Mutating a nanobody against a hotdog fold thioesterase

The target is a hotdog fold thioesterase from Bacteroidota: MFDEVQLARVNGMFKNTMMETLGIVFVASGPDEVAATMPVEPRTHQPMGMLHGGATVALAEALGSAASYMLIDGDRKAVLGIEVNANHLRTVRSGLVKASGRLMHRGRTMHVWDIRVADERERLVAVCRHTVMIIDRET

The starting nanobody, numbered sequentially along its chain: EVQLQASGGGLVQAGGSLRLSCAASRSISGAYLLGWYRQAPGKQRELVASITRLGITYYPDSVKGRFAISRDNAENTVYLQMNSLKPEDTAVYYCNTWYSYDRSFWGQGTQVTVSS

Here is the predicted structure of the unmutated complex.
């Protein structure tokens, strides 16, 4: 889906943002798949020492929005996240979580991403959907 | 199917260094993530280093500044340089490759023992 130059650009855009603070890294793109990782450690923990569900949602939103941004003409278009949902299926205390995204819908004004988050044993941690609106840039 | 062979473990004194190697039976250039893990007796396996296709690395605080992961795509090999070793680094070390959502592969482990 994206080449190494595009992957580097996405990760460069994460600098000095919440994505960098949470350790979110866009790691790869396959023919029909995009992938990112996030560490599970105190900065992404909820008070009981497990991965915060909100951090998982931030990972899913970052993956879909960044991928949509790379799919559009950034000179004329912009992306706006309008919905993200998650079903949290498994707790995680440490290591990395691995998010994988596939386009369910690629329209002129809307992208819908199917996003699955797994732990290091490949067990499903969350299933997510992220809707991205594609709008015209002003000037 | 990917075969992974980890090597380079052994006995070393505290403060010493070791370099682990993990040879893959097919190209690692397409892998999403390459990683080193360790497991001490009675403990869960834990991540100690990872590297992306673009060379972006991650280390947990327990090894940050002491361990370095690297990759050699031409040799299909991933390395772990371990410096300033401590007795608590004693474990079996495993490598892992992640190619897609549900396609990851584990190597056989190599024992690292750090004596005081």
């Amino acid at each position: 889906m994206f080449d190494e130059v595009q992957l580097a650009r996405v990760n460069g855009m994460f600098k000095n943002t919440m994505m960098e603070t949470l350790g979110i890294v866009f790691v790869a793109s396959g023919p029909d798949e995009v992938a990112a990782t996030m560490p599970v450690e105190p900065r992404t923990h909820q008070p009981m020492g497990m991965l915060h569900g909100g951090a998982t949602v931030a990972l899913a939103e970052a993956l879909g929005s960044a991928a949509s941004y790379m799919l559009i003409d950034g000179d004329r278009k912009a992306v706006l996240g309008i919905e993200v949902n998650a079903n949290h299926l498994r707790t995680v205390r440490s290591g990395l979580v691995k998010a994988s995204g596939r386009l369910m819908h690629r329209g002129r004004t809307m992208h819908v991403w199917d996003i699955r988050v797994a732990d290091e044993r490949e067990r499903l941690v969350a299933v997510c959907r992220h809707t991205v609106m594609i709008i015209d840039r002003e000037t | 199917e990917v075969q992974l062979q980890a090597s380079g473990g052994g006995l070393v004194q505290a403060g010493g260094s070791l370099r682990l190697s993990c040879a893959a039976s097919r190209s690692i250039s397409g892998a999403y993530l390459l990683g080193w893990y360790r497991q001490a007796p009675g403990k869960q396996r834990e991540l100690v280093a990872s590297i992306t296709r673009l060379g972006i690395t991650y280390y947990p605080d327990s090894v940050k500044g002491r361990f370095a992961i690297s990759r050699d795509n031409a040799e299909n090999t991933v390395y772990l340089q371990m410096n300033s070793l401590k007795p608590e680094d004693t474990a079996v070390y495993y490598c892992n490759t992640w190619y897609s959502y549900d396609r990851s592969f584990w190597g056989q482990g190599t024992q690292v023992t750090v004596s005081s």

All structures and binding outcomes here are computed predictions, not measurements.

If the starting nanobody, our first reference, acquires Y to D at position 58 and W to S at position 98, which way does binding move?

Result: Sharply downward, the prediction says. In the reference, Y58 rests against target P39 and L96 and hydrogen-bonds to target E41, while W98 lies on target A35 and K98. The mutant cannot be placed reliably, perhaps because small polar side chains cannot replace those rings.

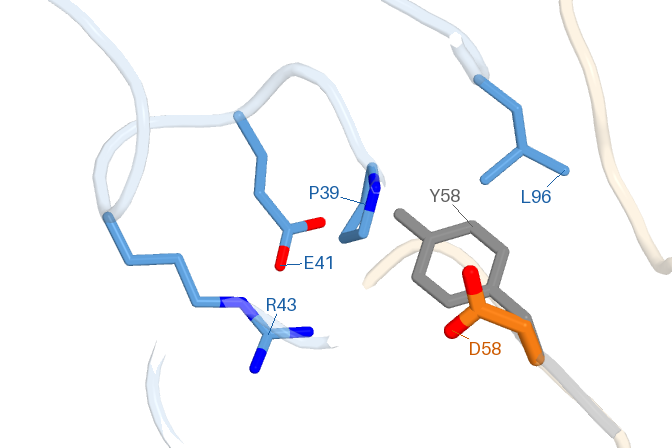
Y to D at position 58, overlaid on the reference pose near target P39, E41 and L96, with the old side chain gray, the new one orange and target residues blue. These views use one predicted model apiece and draw its polar contacts as dashes; the description keeps to bonds found in a majority of the models.

Do Y to D at position 32 and W to G at position 98 cost any binding?

Result: Yes, much of the predicted binding is lost. Binder Y32 normally covers target A28, E33 and A35 and hydrogen-bonds to E33. With its ring and that of W98 gone, no convincing complex emerges. Aspartate may also repel the acidic E33.

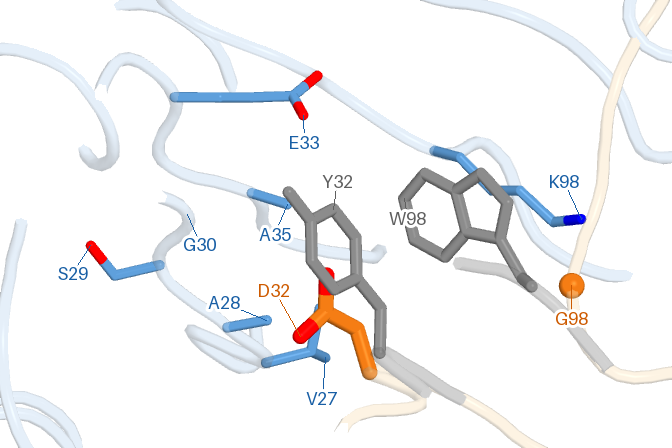
Y to D at position 32 and W to G at position 98, overlaid near target E33, A35 and K98.

Does the mutant with R to M at position 53 and L to F at position 54 bind less well than the reference?

Result: Yes, far less well, as modelled. Binder R53 forms a salt bridge with target E4, and L54 nestles against the target helix at E4, L7 and A8. Methionine lacks the charge and phenylalanine may crowd the helix, but the mutant's placement is too uncertain to tell.

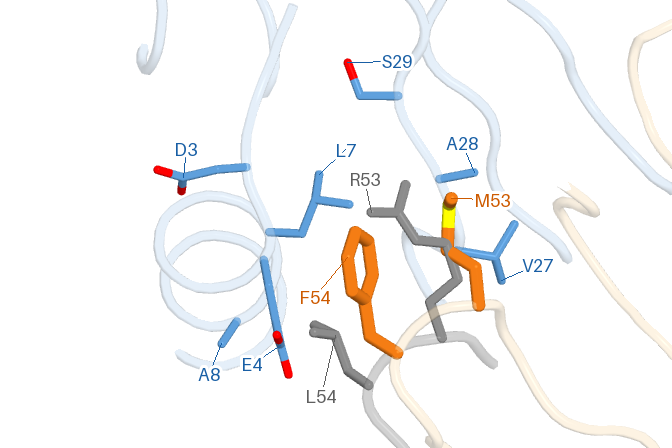
R to M at position 53 and L to F at position 54, near target E4, L7 and A8.

Is the mutant with T to S at position 52 and Y to F at position 101 worse at binding than the reference?

Result: No, it is predicted to be better, and becomes the reference. S52 keeps threonine's contact with target V27. F101 retains the backbone hydrogen bond to target E33 and the packing against S100 and R116, and adds target V117, A118 and L124. Shedding the hydroxyl plausibly suits these nonpolar neighbors, though neither mutation is tested alone. Elsewhere, binder Y32 gains contact with target S29 and G30, and R53 with target A28, while target A8 and N11 lose contact.

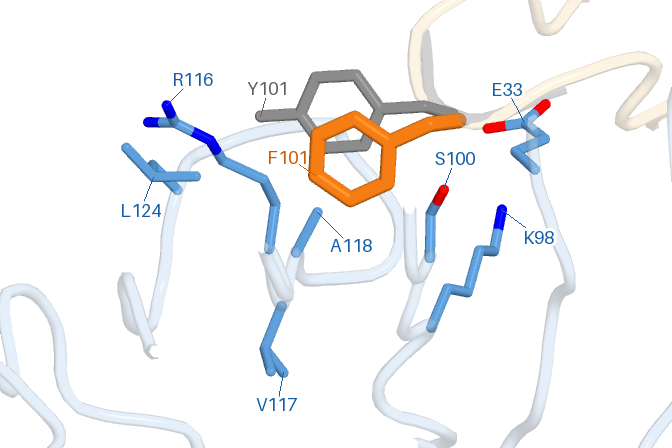
Y to F at position 101, near target R116, A118 and L124.

Do Y to Q at position 32 and S to N at position 104 give the target a stronger partner than the reference?

Result: No, a much weaker one is expected, with no dependable binding position. In the reference, Y32 hydrogen-bonds to target E33 and the G30 backbone, and S104 to target E122. The new amides can form hydrogen bonds too, but may have unsuitable shapes.

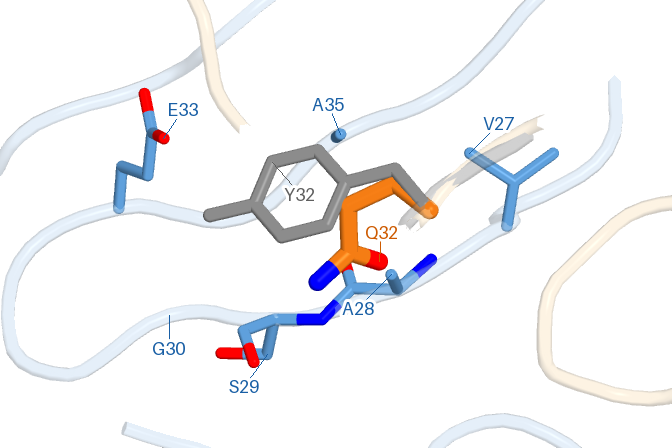
Y to Q at position 32, overlaid near target G30 and E33.

Imagine the reference with R to F at position 53 and N to Q at position 96. How does its affinity compare?

Result: Predicted affinity is far lower, and the docking is uncertain. Phenylalanine cannot reproduce R53's salt bridge to target E4 or its hydrogen bond to the target's S29 backbone. Binder N96 only grazes target K98, making position 53 the likelier cause.

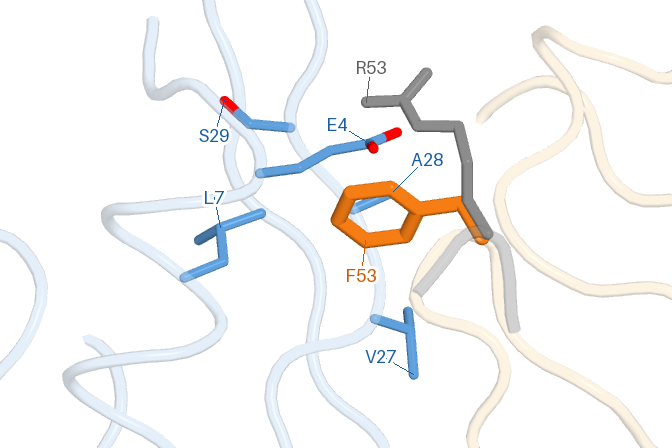
R to F at position 53, overlaid near target E4 and S29.

Suppose the reference acquires S to Y at position 50 and R to N at position 103. Where does binding go?

Result: Downward, according to the prediction. Where S50 just brushes target L96, Y50 presses against it and hydrogen-bonds to target T37. However, binder Y58 loses target L96 and L47 loses target G95, suggesting that the new ring displaces its neighbors. Position 103 stays at the fringe of target E122.

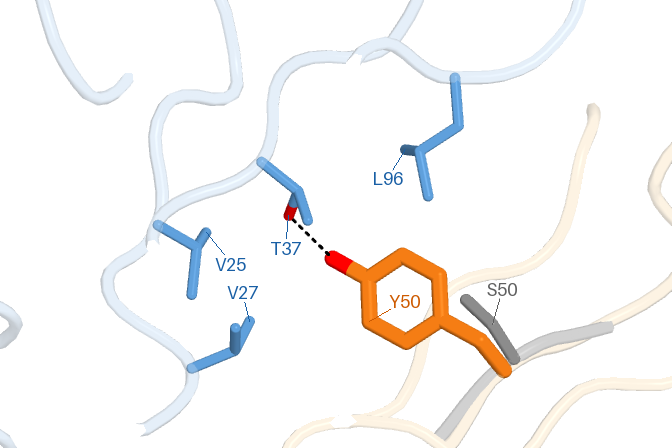
S to Y at position 50, near target T37 and L96.

Is there a binding cost to S to K at position 52 with F to D at position 101?

Result: Yes, a large predicted cost, and no clear binding arrangement remains. Lysine brings length and charge to where S52 meets the nonpolar target V27. Aspartate removes the ring lying against target R116, V117, A118 and L124. Either mismatch could be responsible.

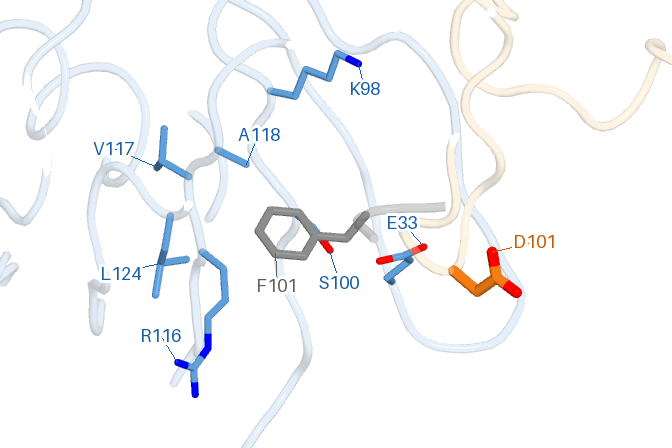
F to D at position 101, overlaid near target R116, A118 and L124.

With L to Y at position 33 and S to P at position 104, does the nanobody bind less well?

Result: Yes, computed binding is much poorer, and the complex is ill-defined. Binder L33 lightly touches target V27, T37, L96 and K98, where tyrosine may not fit. Proline lacks serine's hydroxyl and backbone NH, so it probably disrupts hydrogen bonding to target E122.

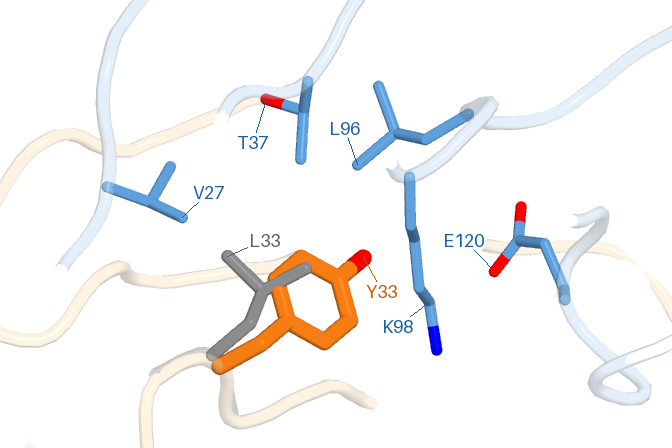
L to Y at position 33, overlaid near target V27, T37 and K98.

Is a mutant carrying Y to H at position 32 and L to N at position 33 a worse binder?

Result: Yes, it is predicted to be far worse, and finds no reliable fit. Histidine's smaller ring may fail to span the target surface that Y32 covers, including A28, G30 and A35. Asparagine meanwhile puts a polar group near the target's hydrophobic V27 and L96.

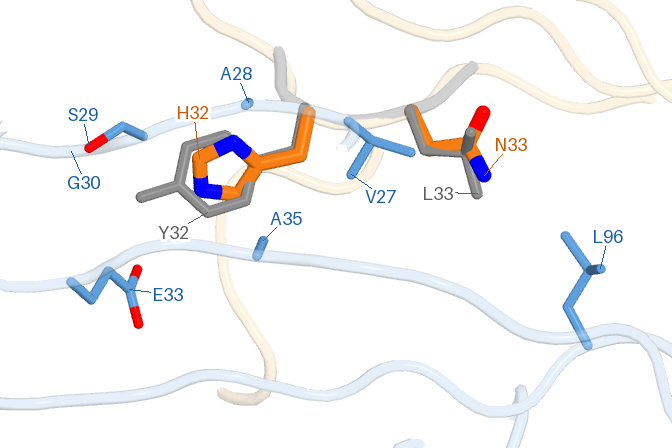
Y to H at position 32 and L to N at position 33, overlaid near target V27, A28 and E33.

Does the target gain a stronger partner from L to T at position 33 and R to D at position 53?

Result: No, a far weaker one in the prediction, with an uncertain orientation. Aspartate reverses the charge facing target E4, likely turning attraction into repulsion. Threonine may also give up L33's light contacts.

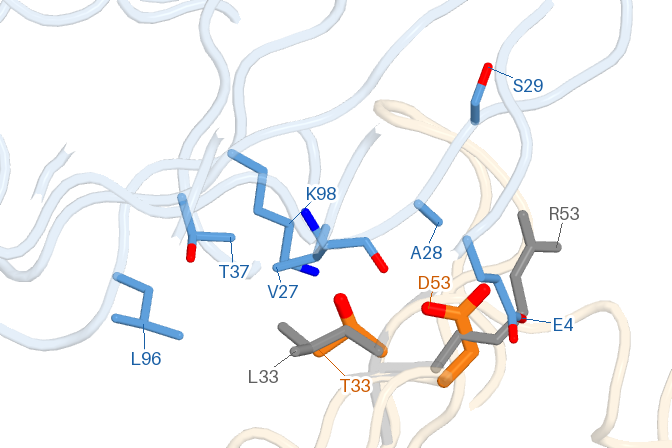
L to T at position 33 and R to D at position 53, overlaid near target E4, V27 and L96.

Picture a version differing only by R to I at position 53 and S to L at position 100. How does its affinity compare?

Result: Modelled affinity is much lower, with no trustworthy structure. Isoleucine cannot pair with target E4 as arginine does. Binder S100 only skims target E33, but a bulky leucine there may add to the damage.

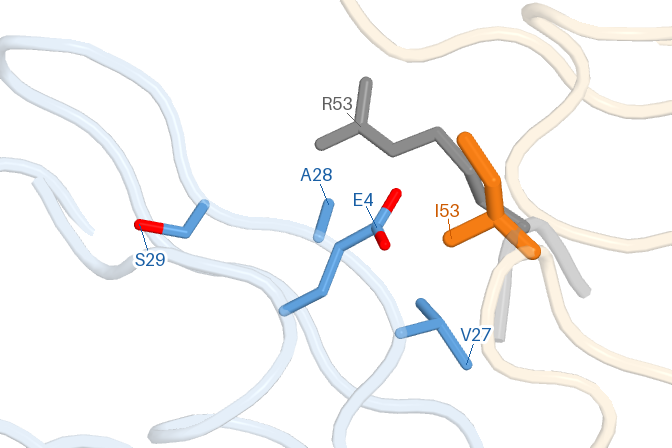
R to I at position 53, near target E4, A28 and S29.

If the reference takes on I to V at position 56 and S to V at position 100, which way does binding shift?

Result: Steeply downward, as computed. V56 keeps isoleucine's contact with target V25, and V100 newly reaches target A35. Yet binder F101 loses its backbone hydrogen bond to target E33, and Y32 and R53 lose packing with target S29 and A28, respectively. Branched V100 may shift its loop, although these modest changes hardly explain so large a drop.

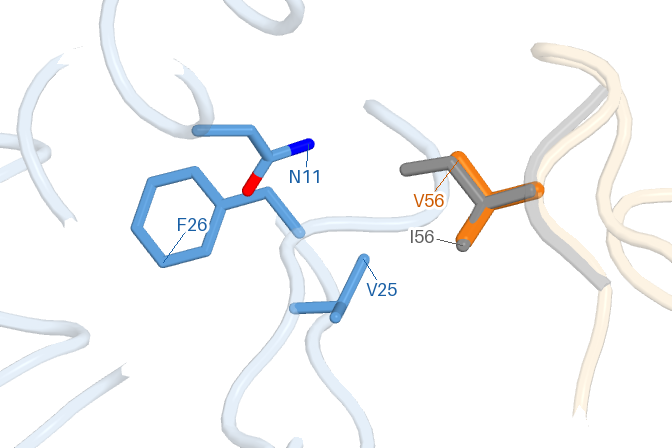
I to V at position 56, near target N11, V25 and F26.

Do Y to W at position 32 and D to G at position 102 sacrifice any binding?

Result: No, predicted binding improves, and this mutant becomes the reference. W32 still covers target A28, S29, E33 and A35, though without tyrosine's hydrogen bonds. D102 hardly meets target E122, whereas G102 hydrogen-bonds to it through the backbone, and binder W98 now bonds to it too. Removing a negative charge may ease this approach, but the mutations' contributions cannot be separated. The gain comes despite binder F101 losing its bond to target E33 and its contact with L124.

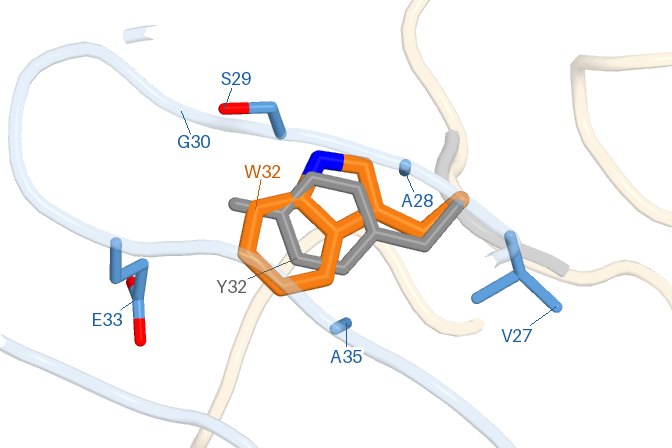
Y to W at position 32, near target A28, S29, E33 and A35.

Does the mutant with Y to R at position 58 and N to P at position 96 bind less well than the reference?

Result: Yes, it is expected to bind far less well, and its placement is unresolved. Arginine might pair with target E41, but gives up the ring lying on target P39 and L96. Binder N96 has no consistent target contact, so any harm from proline probably comes through backbone shape.

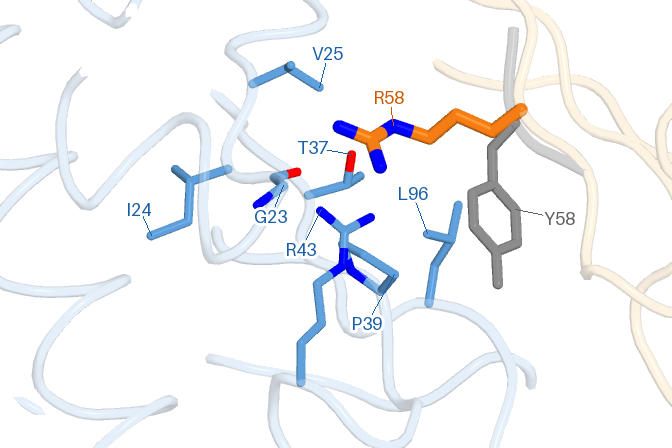
Y to R at position 58, overlaid near target P39, R43 and L96.

Is the nanobody worse at binding with S to T at position 52 and L to G at position 54?

Result: Yes, it is predicted to be worse. T52 still meets target V27, but G54 abandons leucine's packing against target E4, L7 and V27, leaving only a faint touch on E4. Binder W32 also loses target S29, and W98 loses target A35. The missing leucine is a plausible cause, though restoring threonine may contribute.

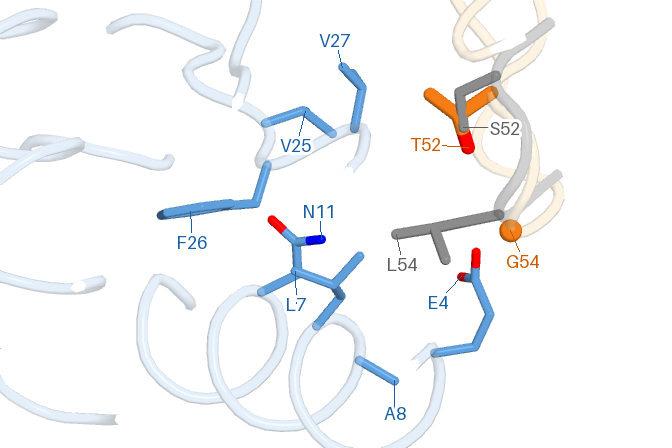
S to T at position 52 and L to G at position 54, near target E4, L7 and V27.

Would R to W at position 53 and W to Y at position 98 offer the target a stronger partner?

Result: No, a much weaker one, as modelled. W53 lies against target E4, L7 and A28 but forms no salt bridge. Y98 keeps target K98 while losing A35 and the hydrogen bond to E122, and binder S104 loses its packing against E122. The added hydrophobic contact apparently cannot offset these losses.

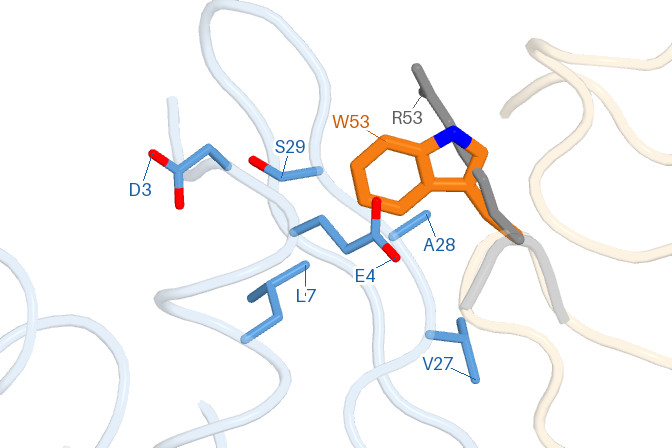
R to W at position 53, near target E4, L7 and A28.

The best design overall carries T to S at position 52, Y to F at position 101, Y to W at position 32 and D to G at position 102. Its interface is modelled with confidence, and it is predicted to bind far better than the starting nanobody: EVQLQASGGGLVQAGGSLRLSCAASRSISGAWLLGWYRQAPGKQRELVASISRLGITYYPDSVKGRFAISRDNAENTVYLQMNSLKPEDTAVYYCNTWYSFGRSFWGQGTQVTVSS

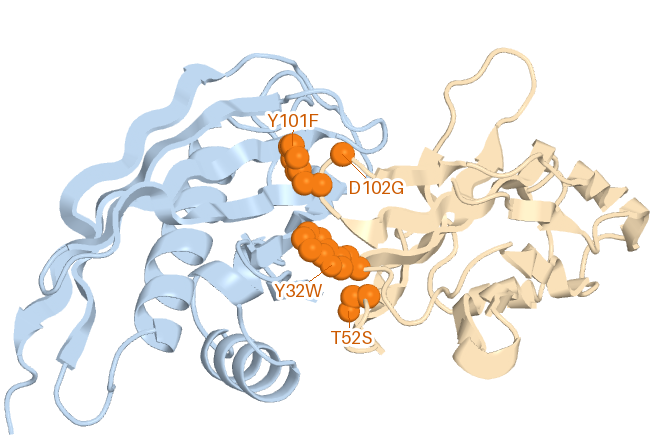
The whole final complex, with the target pale blue, the binder pale orange and side chains that differ from the start as orange spheres.

The predictions favor aromatic binder side chains spread over the target's strands: W32 on A28 and A35, Y58 on P39 and L96, W98 on A35 and K98, and F101 on R116 and A118. They favor a small S52 and a hydrophobic L54 beside target V27, and polar partners for the target's glutamates: R53 for E4, Y37 for E120, and W98 and the G102 backbone for E122.

They disfavor replacing the binder's aromatic residues with smaller or more polar ones, removing the positive charge at position 53, and adding bulk at positions 50, 52 or 100. Mutants altering binder L33, N96 or S104 also fare poorly. Because the mutations come in pairs, each single-position preference remains an inference.